The target is a ThiS family protein from Methanoregulaceae.

Target sequence: MPGVREQGLNRVITVHIRAFARFRELFGDRFDLKVESPATVRSVMHEIGRRNVQGITELLDHEGNVKKSVIIMVNRERISGETRDDHPVSGEDEVALYPPVAGG

Starting binder sequence: MYEKLRRKLTDKETLFDLNRELPNGFLTEEEMRILRRVSRRLQRRIRREVKKRGGDKRLETLQRRIDALMEDIDAFFAQ

All structures and binding changes here were predicted by computer, and none were measured in the lab.

The first design carried V38→S in the binder's second helix, where valine had only grazed target V101 and A102. This was predicted to boost binding greatly, and it became the parent, the design on which further substitutions were made. Serine lightly touched the same residues plus G103, but the first helix changed more. Binder R6 gained a salt bridge to target E25, T10 met target A21, and D11 traded its contacts with target A21 and Y98 for a hydrogen bond to the R22 backbone. Binder K12 lost its bond to target G104. A smaller, polar residue beside the target's C-terminal tail may have let the whole binder settle differently.

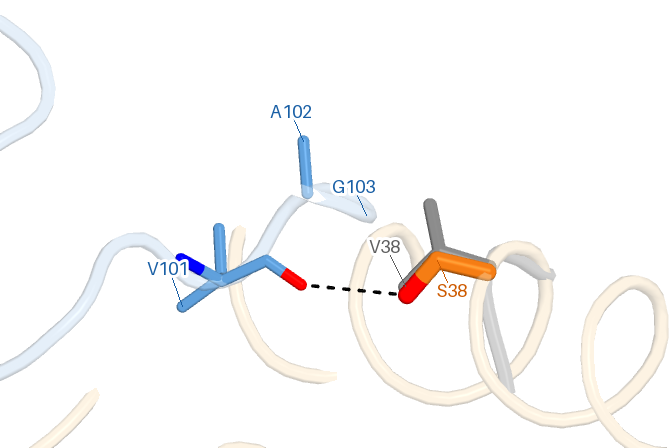
V38→S beside target V101, A102 and G103, with the old binder overlaid on the new pose, the old side chain gray, the new one orange and target residues blue. In every panel, a dashed line is a polar contact in that particular model; the description keeps to bonds found in a majority of the models.

Next came E29→P, at a second-helix position with no consistent target contact. Predicted binding was essentially unchanged, so the parent stayed. Proline made no lasting contact either, and was probably tolerated because it sat near the start of the helix.

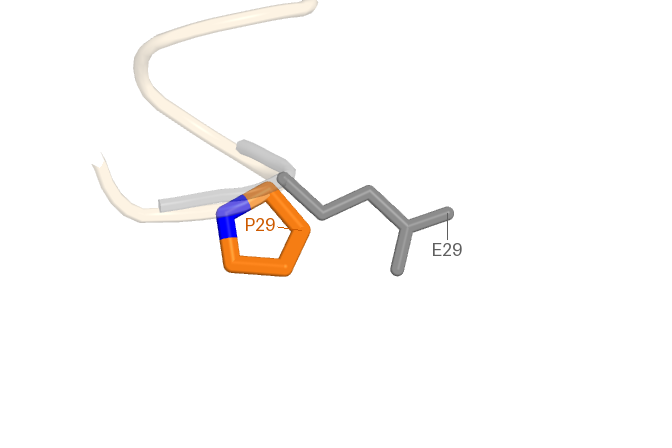
E29→P, with no target residue near enough to draw.

L35→I altered a second-helix leucine that brushed target V101. It left predicted binding about level and was not kept. Isoleucine rested more fully against V101, apparently to little effect.

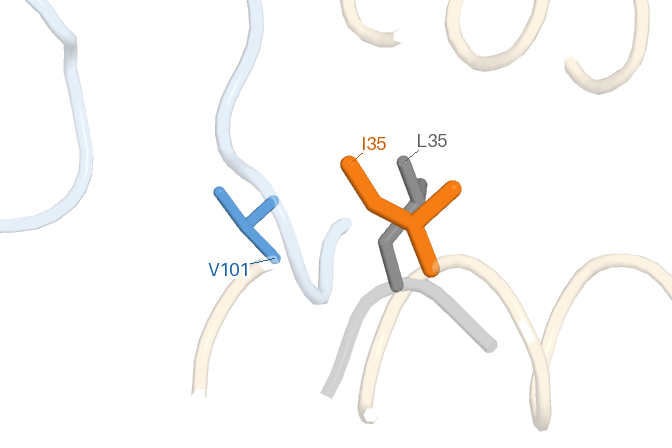
L35→I next to target V101.

In the first helix, L15→F replaced a leucine nestled against target P99 and V101. Binding was predicted to weaken sharply. The ring touched Y98 and V101 but not P99, and the contacts that binder R6, T10 and D11 had gained with S38 disappeared. The extra bulk probably pushed the helix out of position.

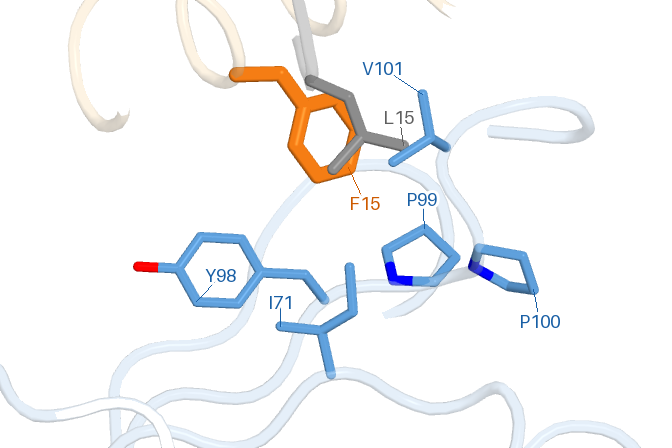
L15→F among target Y98, P99 and V101.

L15→I changed only the branching of that same leucine against target P99 and V101. This too was predicted to diminish binding greatly. Isoleucine leaned on target Y98 instead, and the same first-helix contacts were lost. With this parent's neighboring residues, shape seemed to matter as well as size.

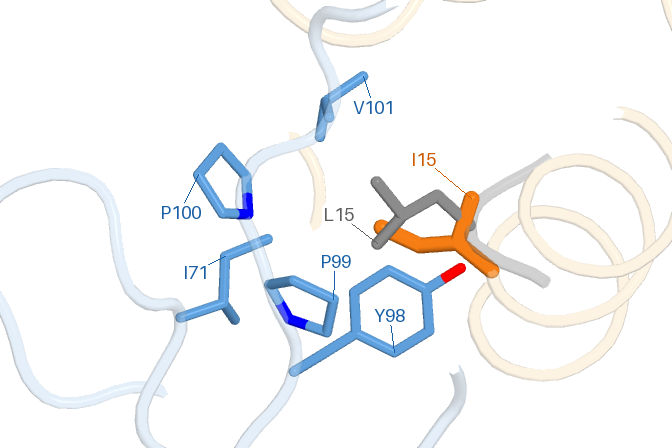
L15→I with target Y98, P99 and V101.

Another design put L15→Y at the contact with target P99 and V101. It was predicted to weaken binding, though less severely. Tyrosine lay against Y98 and V101 and cost the same first-helix contacts, but it also hydrogen-bonded to the P99 backbone, which may have partly compensated.

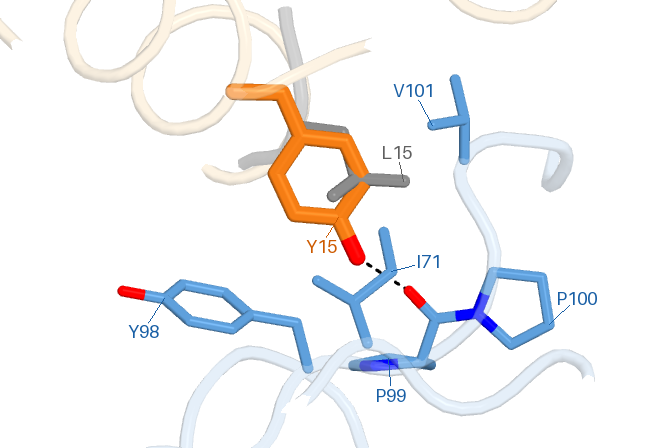
L15→Y near target Y98, P99 and V101.

K8→N, F26→R, E31→H and S38→A were made together. In the parent, loop residue F26 sat against target I71, M73 and Y98 and made a backbone hydrogen bond to R78, while binder E31 formed a salt bridge with R78 and touched V101. Binder K8 skimmed target R22 and G103, and S38 skimmed the tail. The combination was predicted to diminish binding drastically, and the binder could not be placed reliably. Losing an aromatic contact and a salt bridge while adding positive charge near R78 is a plausible cause, though no substitution can be singled out.

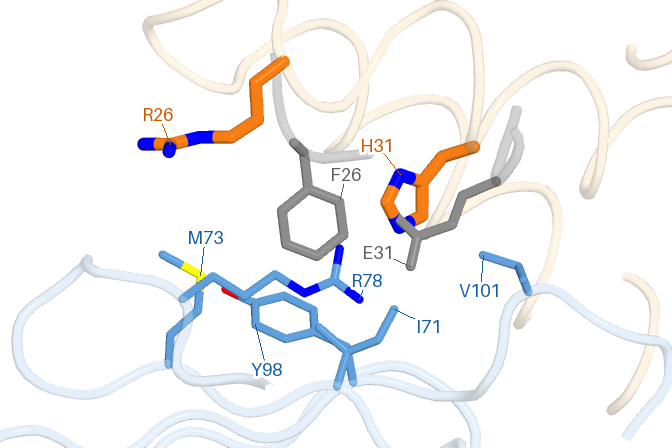
F26→R and E31→H overlaid on the parent's pose, with target I71, M73, R78 and Y98.

The next design combined T10→M, K12→P, F26→E and L35→V. Binder T10 had touched target A21, and F26 had covered the I71, M73 and Y98 patch, while binder K12 and L35 made only glancing contact with the tail. Predicted binding weakened greatly, with no dependable bound arrangement. Proline within the first helix and a charge facing a hydrophobic patch are both suspects.

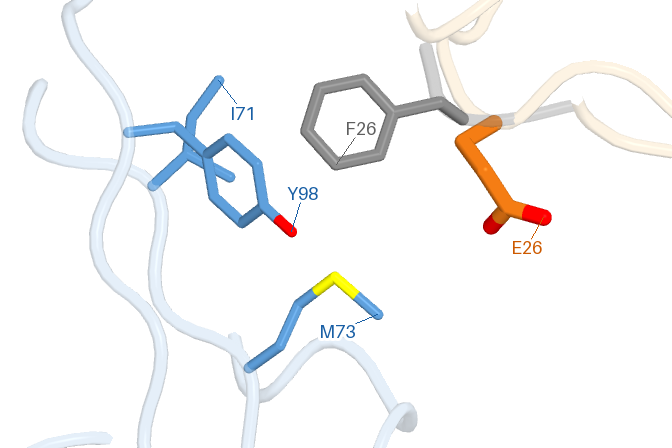
F26→E overlaid on the parent's pose, beside target I71, M73 and Y98.

L15→T returned to the leucine lying against target P99 and V101. It was predicted to weaken binding severely, and the binder's position became uncertain. Threonine was probably too short and polar to fill that space.

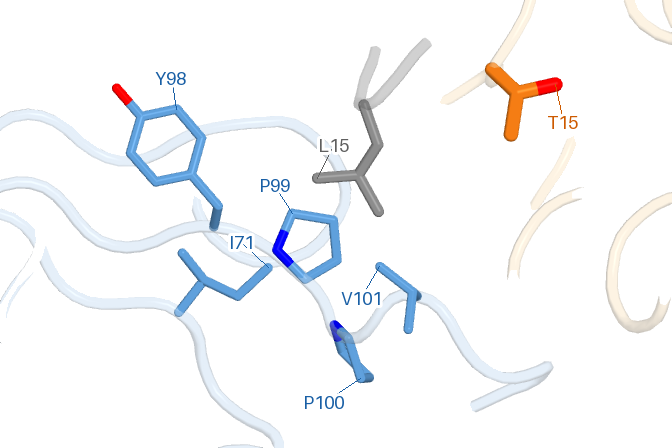
L15→T overlaid on the parent's pose, near target P99 and V101.

D11→V, L15→Q, F26→W and E31→R followed as a set. Binder D11 had held target R22 through a salt bridge and a hydrogen bond to its backbone, and also touched P99. The other three had met the target at P99 and V101, the hydrophobic patch, and R78, respectively. Together they were predicted to diminish binding greatly. No trustworthy complex emerged, perhaps because charge pairing and nonpolar packing were disturbed at once.

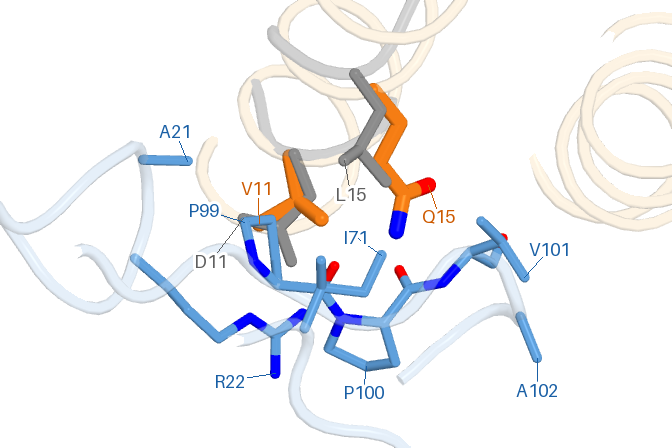
L15→Q and D11→V overlaid on the parent's pose, with target R22, P99 and V101.

K8→N was then tried alone, replacing the first-helix lysine that just reached target R22 and G103. It was predicted to strengthen binding, and N8 joined S38 in the parent. Asparagine hydrogen-bonded to R22 and touched G104, and binder R7 also settled against R22. Removing a positive charge beside that arginine likely helped.

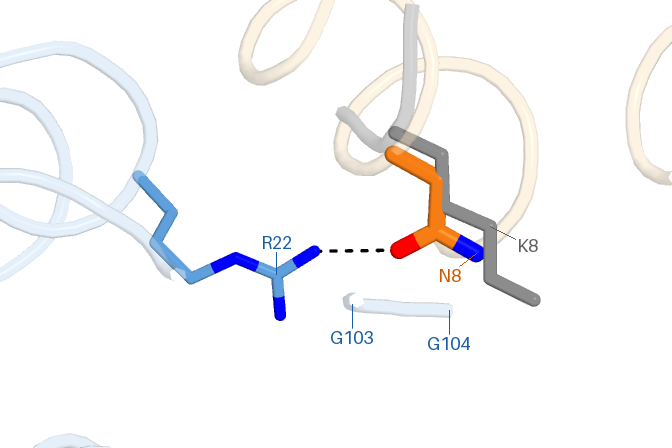
K8→N beside target R22, G103 and G104.

On this parent came R6→S, N8→A, K12→I and I34→M. The old residues had supplied, in order, the salt bridge to target E25, the contacts with R22 and G104, a hydrogen bond to the G103 backbone, and packing against V101 and A102. Binding was predicted to diminish steeply, and no clear docking position remained. Stripping several polar contacts from the first helix could explain it, but the individual effects were not separated.

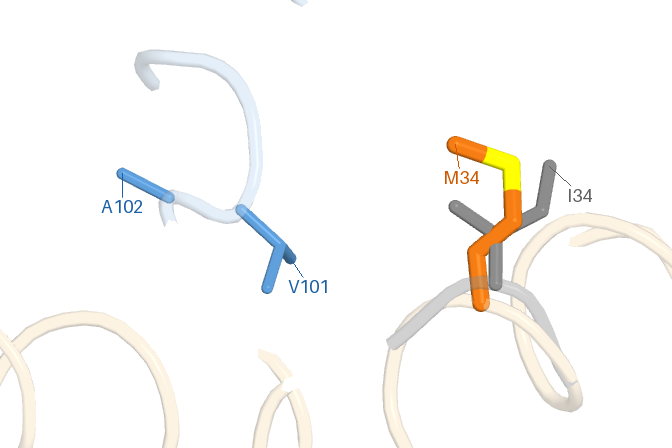
I34→M with target V101 and A102.

I34→R changed only the second-helix isoleucine resting on target V101 and A102. Predicted binding held about steady, and the parent was retained. Arginine merely grazed V101, suggesting that close packing here was dispensable.

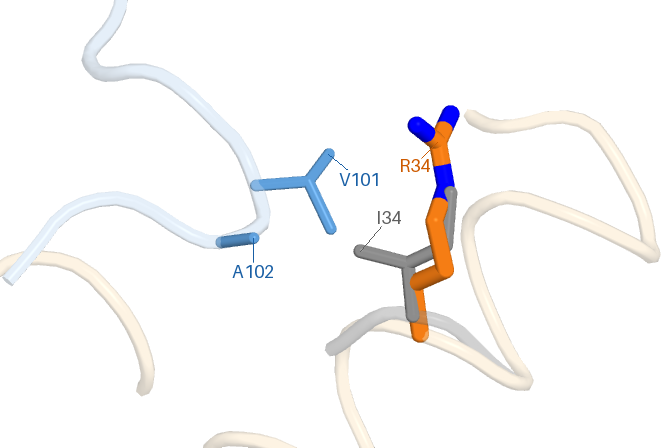
I34→R next to target V101 and A102.

E31→Y replaced the second-helix glutamate paired with target R78. The substitution was predicted to weaken binding greatly and left the binder without a reliable placement. The salt bridge may have been an anchor, or the ring may not have fitted.

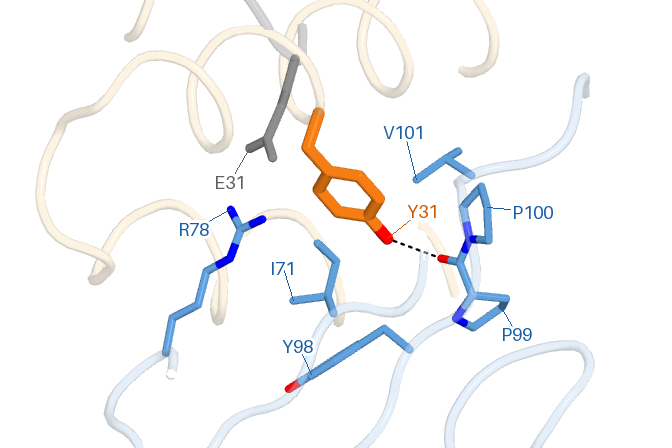
E31→Y among target I71, R78, Y98 and V101.

D11→F exchanged the aspartate that paired with target R22 and touched P99. It was predicted to diminish binding sharply. Phenylalanine spread across target A21, Y98, P99, P100, G103 and G104, but binder R6 lost target E25, and binder R7 and N8 lost their hold on R22. Broad packing apparently could not replace that polar network.

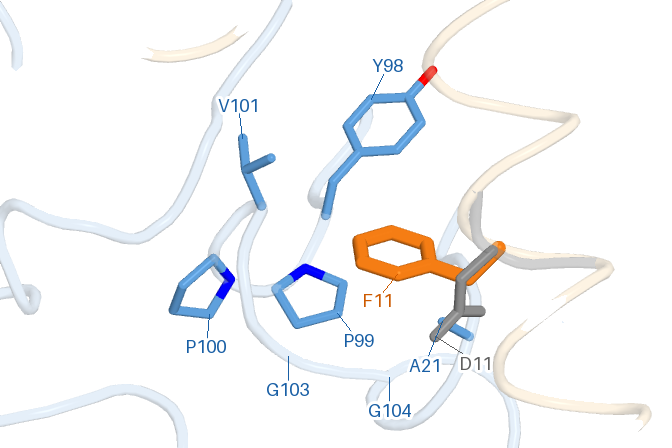
D11→F with target A21, Y98, P99 and P100, the old binder overlaid on the new pose.

Another design combined N8→I, K12→R, L15→I and E29→P. Binder N8 had contacted target R22 and G104, K12 had bonded to the target's G103 backbone, L15 had rested on target P99 and V101, and E29 had no steady partner. The set was predicted to boost binding, and all four substitutions entered the parent. I8 kept the G104 contact, while R12 hydrogen-bonded to the V101 and G103 backbones and lay along V101 and A102. I15 reached target I71, Y98, P99 and V101, and P29 stayed clear of the target. Binder T14, F26 and L35 gained packing against target P99, R78 and V101, respectively, while I34 lost A102. Since L15→I had fared badly alone, its effect seemed to depend on its neighbors. R12 may have held the tail in a position that suited isoleucine, but this design could not assign credit.

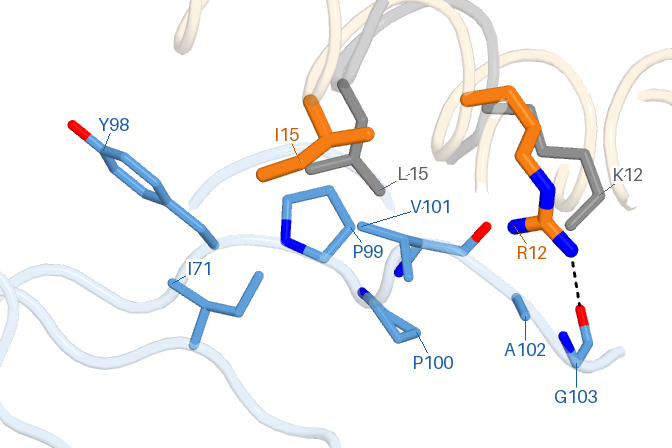
L15→I and K12→R with target I71, Y98, P99, V101 and G103.

R12→L replaced the arginine bonded to the backbone of target V101 and G103. Binding was predicted to weaken greatly. Leucine touched only G103, and binder T14, I15 and L18 lost contact with target P99, I71 and F20, respectively. Leucine's side chain cannot donate hydrogen bonds, so losing the grip on the tail probably loosened packing along the helix.

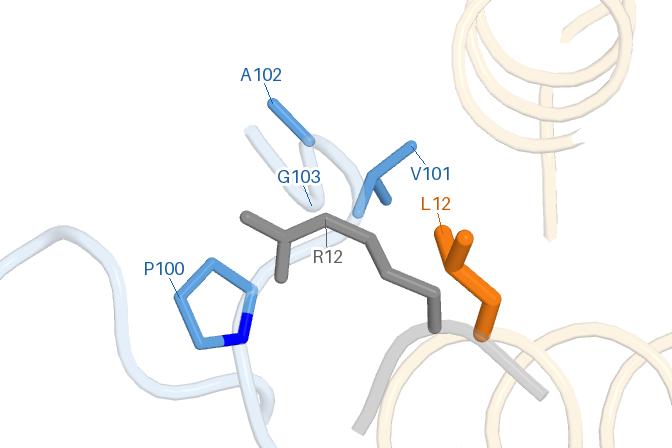
R12→L beside target V101, A102 and G103.

The best design overall carried K8→I, K12→R, L15→I, E29→P and V38→S relative to the start. Together these were predicted to strengthen binding greatly, with a confidently modelled interface.

Final binder sequence: MYEKLRRILTDRETIFDLNRELPNGFLTPEEMRILRRSSRRLQRRIRREVKKRGGDKRLETLQRRIDALMEDIDAFFAQ

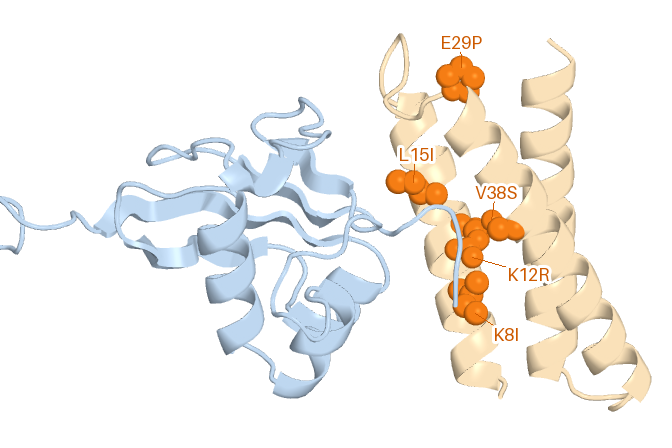
The final complex, with the target pale blue, the binder pale orange and side chains that differ from the start as orange spheres.

Against this target, the predictions favor a binder that holds the C-terminal tail's backbone, pairs with the nearby charges and covers the hydrophobic patch. For the tail, that means a hydrogen-bond donor such as arginine at binder position 12 and a small polar residue such as serine at 38. For the charges, it means D11 facing target R22, E31 facing target R78, R6 and R7 near target E25, and an uncharged residue at 8. The patch around target I71, M73 and Y98 suits binder F26, although that position was never varied alone. Position 15 favors a medium aliphatic side chain, leucine or isoleucine depending on its neighbors, while 29, 34 and 35 tolerated the single substitutions tried. The predictions argue against aromatics or threonine at 15, aromatics in place of the acids at 11 and 31, and a purely nonpolar side chain at 12.